The target was a DUF3850 domain-containing protein from Caudoviricetes.

Target sequence: MKKHEIKIYPLYFSQVCYGLKKAELRINDRNYQIGELVCMKEYNPDTKSYTGNFVTIEITMVNDVSDFTNVNNQVMFSFNVLNIQQPQKSIGLLSEL

Starting binder: LEMRFQRLMMQAAQALERQRWDEVLRLLKQLKDVYIALRPADGGGKSRAFQDITGQLFMLIVLVYVAVRNMPGQEDVRRIIYEIRDVIQS

A model of the two together, with the target as the first chain:
């Protein structure tokens, strides 16, 4: 069973973690299938770096939506969140200047 | 106006989960009007805030599409999501 890795911007990462975002639109160049795991890695586009936070999801449904979106080979996959990892959020007292 | 957009989005998502198609239709019609009113008149639609609004609305209509594309009797819902798609892509 394949595990995929994708970038996700901080706003959408938060929506996934809070249970507000339950599906994802992607070009299906990776052949996403039900039961496969996706690691959504939070990526800050302003700093051009990963934050170190990620969420692992399991795909529960895959729907081809190309005929509606007019983008070739586009799917919407639905998912459940399995776990959320924020290993770098524990910063004690922080002085800011 | 942006707060009204977000409230309508939440209501539409809830209506979709409950398959209350008359509410979905009504809310999508309101979302279309609010989206058009939010669009920058001078072509400044590249702001991050407006791009996020556009992305949220587009995801919603794709979710509705998947839910109704094979249902008999939901022609009005199918019509409104195509209208919204065309507005977004115009």

Every structure and binding outcome here came from computation, and none was measured in an experiment.

Round one was D52->E: essentially no change in predicted binding. On the binder's third helix, aspartate had rested against the target's L11 and hydrogen-bonded to its Y12. The longer glutamate kept the packing but lost the bond, suggesting that this bond mattered little. The starting design remained the template.

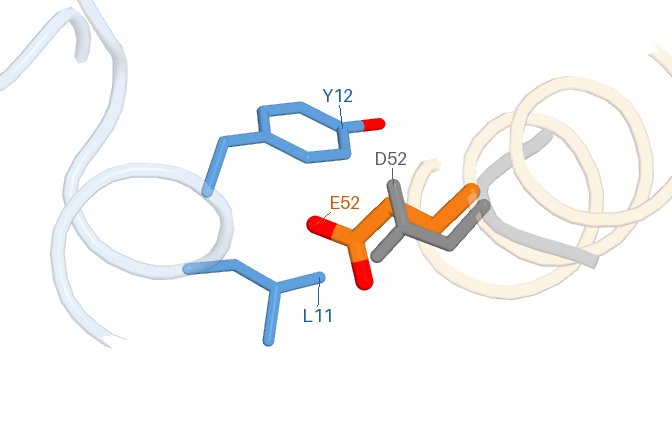
D52->E beside the target's L11 and Y12, with the old side chain gray, the new one orange and target residues blue. The close-ups each come from a single predicted structure, whose polar contacts are dashed; the text counts only contacts that most of the models share.

Next came Y65->K + I81->V + Y82->R, and modelled recognition of the target deteriorated sharply. All three positions, on helices three and four, touched the target's F68. Lysine gave up tyrosine's hydrogen bond to target D67 and its packing on target V65, valine still reached F68, and arginine only grazed it. Binder R69 also lost a backbone bond. Stripping aromatic rings from around F68 may have been costly.

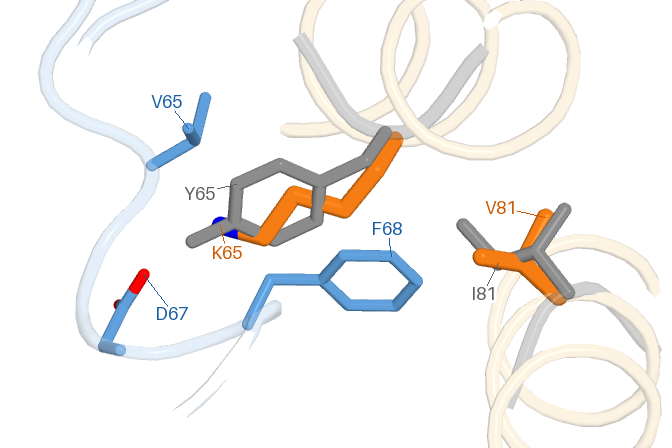
Y65->K and I81->V with target residues V65, D67 and F68.

For predicted binding, V62->T was inconsequential, and the template stood. This helix-three valine sat among the target's L25, V65, F68 and M76. Threonine, similar in size and branching, touched the same residues, although binder V66 slipped off M76. The nonpolar site apparently tolerated a hydroxyl when the shape was preserved.

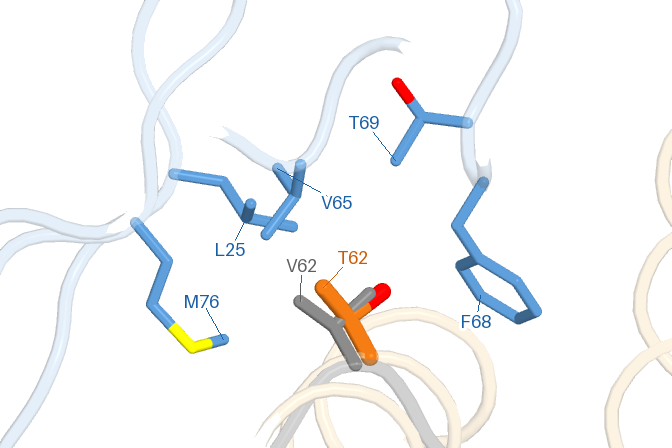
V62->T among the target's L25, V65, F68, T69 and M76.

Applied to the template, M59->L favored binding in the model and was carried forward. Methionine on helix three had lain against the target's E24 and L25, whereas leucine lay against A23 and L25. Binder Q56 gained a hydrogen bond to target Q15, while binder Y65 lost touch with target V65. A compact, branched hydrophobic group may have seated better on this strand.

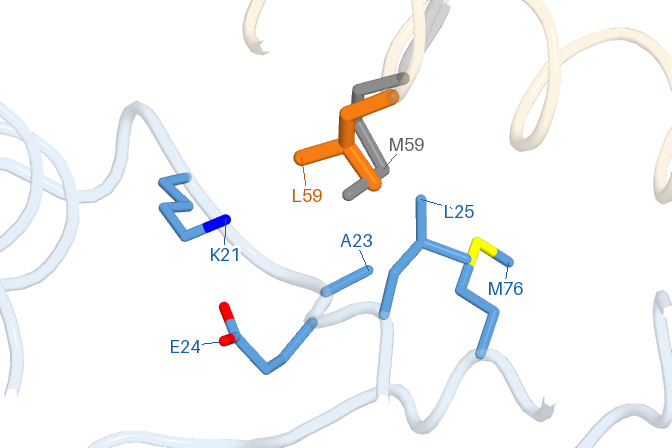
M59->L near target residues K21, A23, E24, L25 and M76.

Round five brought M10->E + F58->Y + Y65->D: a worse binder, by prediction. Position 10, on the first helix, had no steady contact either way, and tyrosine at 58 kept phenylalanine's packing on the target's L25 and T69. Aspartate at 65 lost the bond to target D67, which its negative charge would tend to repel, and binder R69 let go of target N63. That made Y65->D a plausible but unproven culprit.

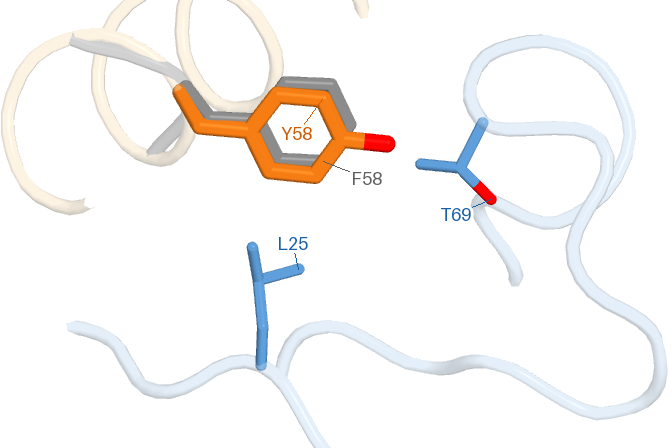
F58->Y alongside the target's L25 and T69.

When I61->W + Y65->V + V66->N was tried, predicted recognition collapsed, and the model could not place the binder reliably. The original helix-three residues had covered the target's F68, D67, N63 and M76. Added bulk, a missing ring or new polarity could each have disturbed that fit, but there were no trustworthy contacts to tell them apart.

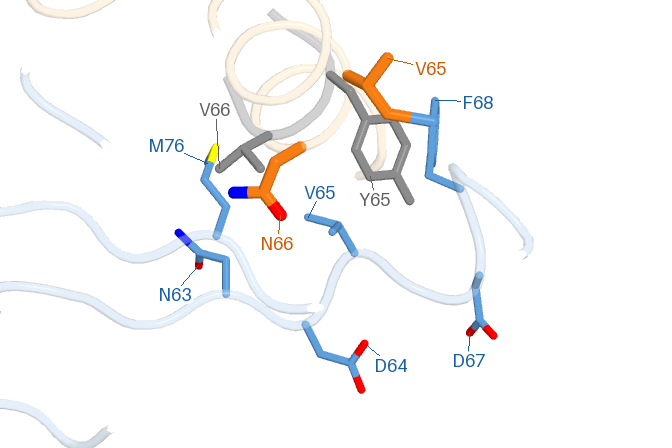
V66->N and Y65->V with the target's N63, D64, V65, D67, F68 and M76.

For computed binding, D52->N + Q56->K + L59->M was very harmful. Asparagine merely brushed the target's Y12, lysine lost glutamine's bond to target Q15, and binder Y65 lost its bond to target D67. Methionine spread across the target's A23, E24, L25 and M76, but this reversal of round four seemingly could not offset the missing polar contacts.

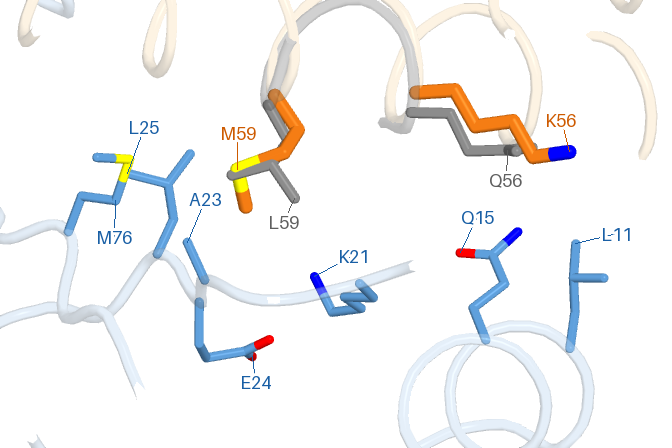
L59->M and Q56->K near target residues L11, Q15, K21, A23, E24, L25 and M76.

On the same template, Q56->K + V66->T + R85->Y strongly disfavored modelled binding, leaving no dependable placement. The edits replaced the binder's partner for target Q15, a valine against target N63 and M76, and a helix-four arginine bonded to the backbone of target F68. The blame could not be divided.

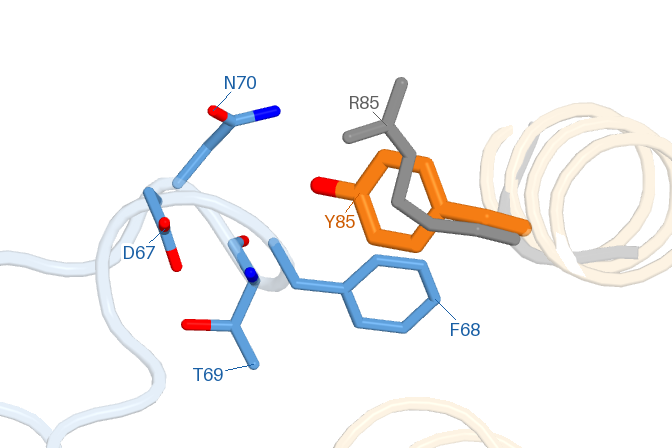
R85->Y, overlaid on the template's pose, with the target's D67, F68, T69 and N70.

Round nine was V62->F: a far worse predicted binder, with no credible docked arrangement. Valine had nestled among the target's L25, V65, F68 and M76. Since threonine had been accepted there, the likeliest explanation was size, with too little room for an aromatic ring.

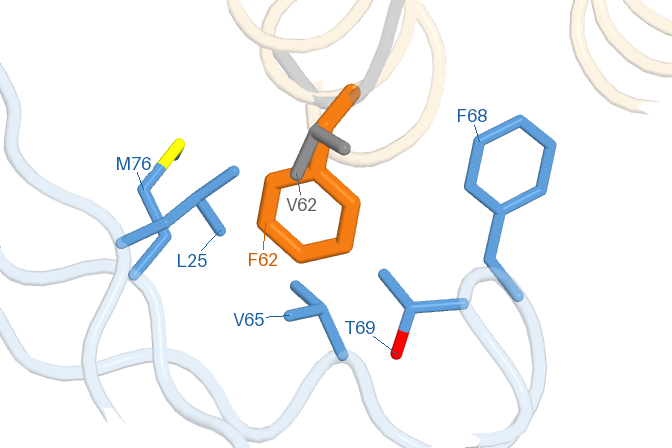
V62->F, overlaid on the template's pose, amid the target's L25, V65, F68, T69 and M76.

With P40->A + I53->K + L59->F in place, modelled recognition fell steeply. Neither loop position 40 nor helix-three position 53 held a steady contact before or after. Phenylalanine left the target's L25 for E24 and M76, keeping A23. The binder's E17 lost its salt bridge to target K22, its D52 left target L11 and Y12, and its L28, K29 and K32 met target F68. This suggested a shifted binder, perhaps displaced by the larger ring.

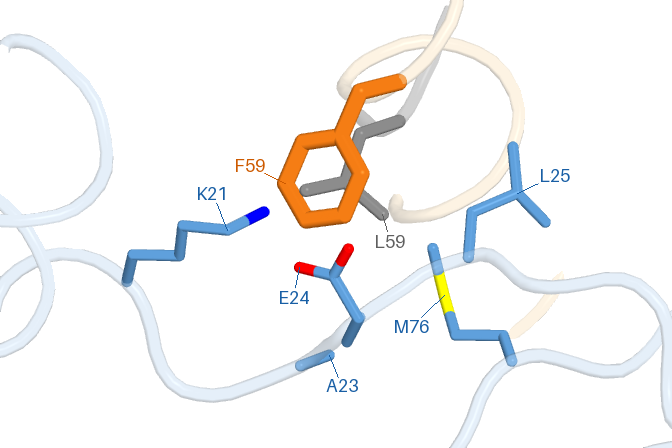
L59->F beside the target's K21, A23, E24, L25 and M76.

To predicted binding, E17->Y + L59->T + Y82->F did great harm. Tyrosine on helix one could not replace glutamate's salt bridge with target K22. Threonine gave up leucine's packing and only skimmed the target's K21 and M76, and the binder's Q56 bond disappeared. Phenylalanine at 82 still met target F68, so the other two edits looked more suspect.

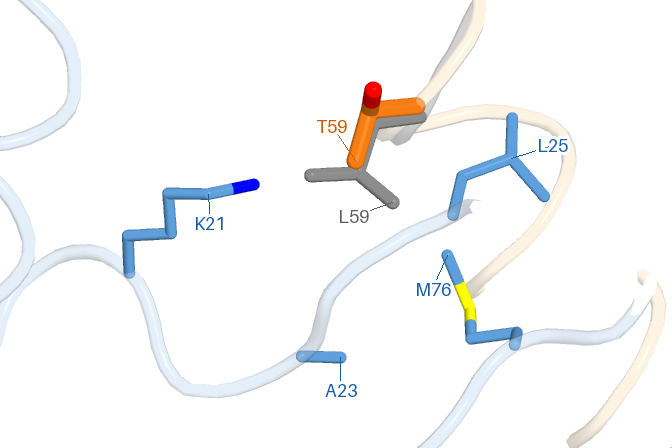
L59->T with target residues K21, A23, L25 and M76.

Applied to the template, F58->M was about neutral in the model and was not kept. Methionine still touched the target's T69, but both it and binder L59 lost target L25. An aromatic ring therefore seemed dispensable at this helix-three position.

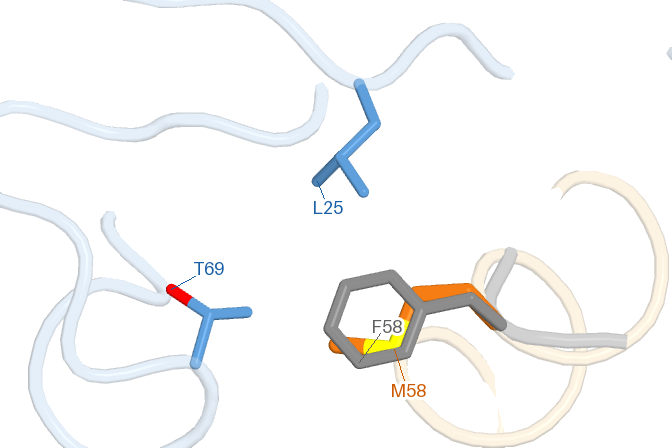
F58->M next to the target's L25 and T69.

Round thirteen was R85->F: much weaker expected binding. Phenylalanine packed against the target's F68 and T69 but could not donate arginine's hydrogen bond to the F68 backbone. Binder Q89 also lost its bond to the T69 backbone, while binder D52 gained a backbone bond to target Y12. This stretch of target apparently needed polar partners for its main chain more than extra hydrophobic cover.

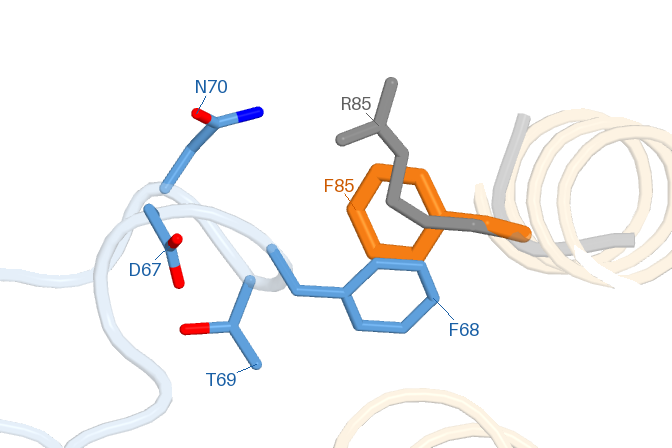
R85->F by the target's D67, F68, T69 and N70.

Once Y65->E + Y82->H + R85->Q was introduced, predicted recognition deteriorated. All three still touched target F68, and glutamine preserved the backbone bond, which may have limited the damage. However, glutamate lost tyrosine's hold on target D67, and the binder's R69 and Q89 lost bonds to target N63 and T69, respectively. As in round five, an acid had been placed near an acid.

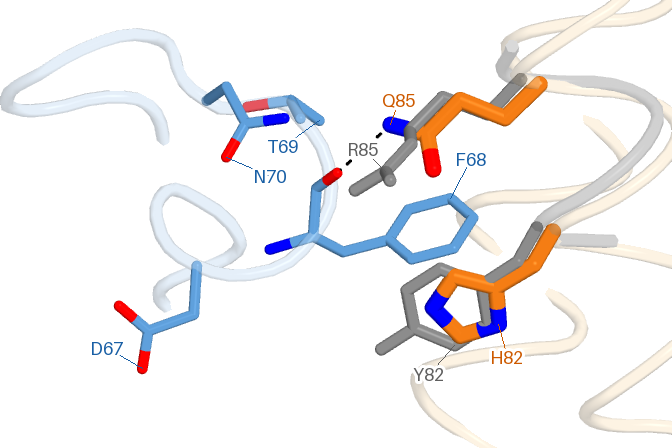
R85->Q and Y82->H with target residues D67, F68, T69 and N70.

For modelled binding, M10->R + L63->Q + I81->L was beneficial, and it became the template. Glutamine on helix three kept leucine's contact with target M76 and also reached target A23. Leucine at 81 packed on target F68 as isoleucine had, and position 10 still made no steady contact. Glutamine's wider reach may have helped, but no edit was tested alone.

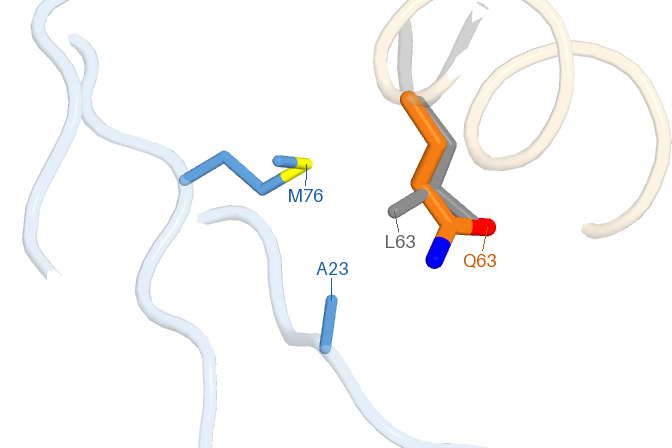
L63->Q against the target's A23 and M76.

Applied to this template, F58->K + R69->H + R85->V heavily disfavored predicted binding. Lysine still lay along the target's L25 and T69. The shorter histidine, on helix three, lost arginine's bonds to target N63 and the D64 backbone, while valine touched target F68 without bonding to it. Binder Y65 came away from target D67 too. Losing these polar anchors together probably explained much of the drop.

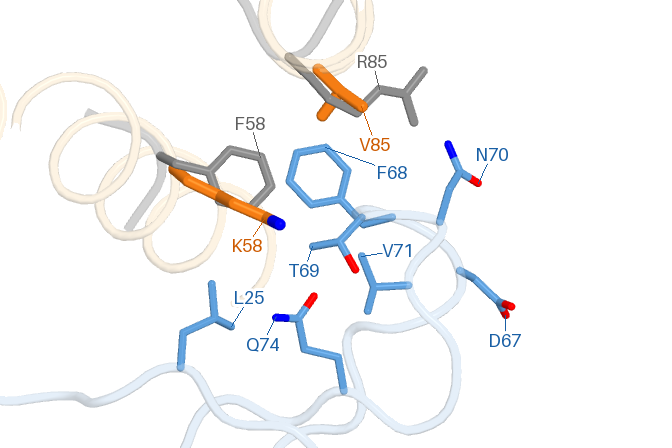
F58->K and R85->V near the target's L25, D67, F68, T69, N70, V71 and Q74.

Round seventeen was Y65->F + V66->Y + R69->M: a much poorer binder in the model. Without its hydroxyl, residue 65 lost target D67, and methionine at 69 found no steady partner. Tyrosine at 66 left the target's N63 and M76 for its V65 and F68, and bonded to its D64 backbone. That bond apparently could not repay the losses.

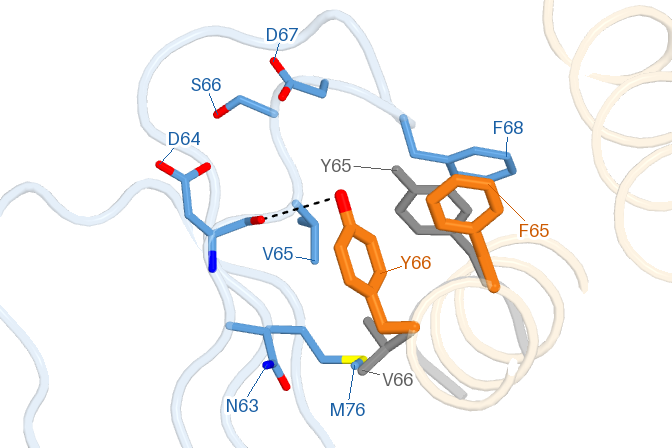
V66->Y and Y65->F with the target's N63, D64, V65, S66, D67, F68 and M76.

The best design overall came from round fifteen and carried M10->R + M59->L + L63->Q + I81->L. It was predicted to bind far better than the starting design, with a confidently modelled interface.

Final binder: LEMRFQRLMRQAAQALERQRWDEVLRLLKQLKDVYIALRPADGGGKSRAFQDITGQLFLLIVQVYVAVRNMPGQEDVRRILYEIRDVIQS

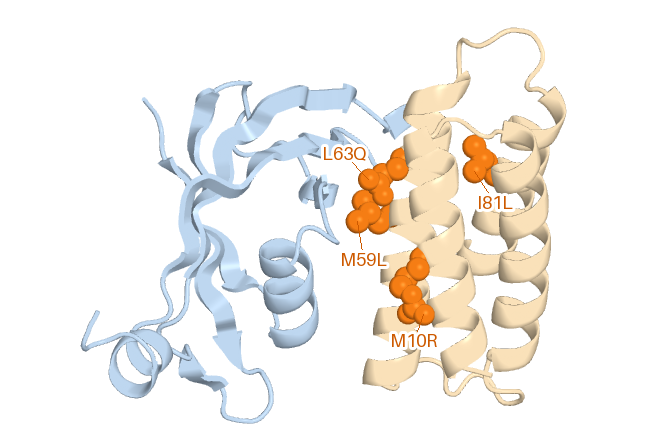
The final complex, with the target pale blue, the binder pale orange and side chains that differ from the start as orange spheres.

Against this target, the predictions favored a close-fitting nonpolar center on the binder's third helix. Position 62 needed a small branched side chain, valine or threonine, and leucine was the best residue tried at 59, facing the target's A23 and L25. Position 58 accepted phenylalanine or methionine. The best design also set V66 and Q63 against target M76, and surrounded target F68 with I61, Y65, L81, Y82 and R85.

Around that center, the predictions favored polar partners: binder Y65 for target D67, R69 for target N63 and D64, and R85 and Q89 for the backbone of target F68 and T69. Binder E17, R48 and Q56 paired with target K22, D46 and Q15, respectively, while position 52 accepted either acid. The clearest things to avoid were phenylalanine at 62 or 85, each tested alone. Replacing Y65, V66 or R69 also accompanied weaker predicted binding every time, though always alongside other edits.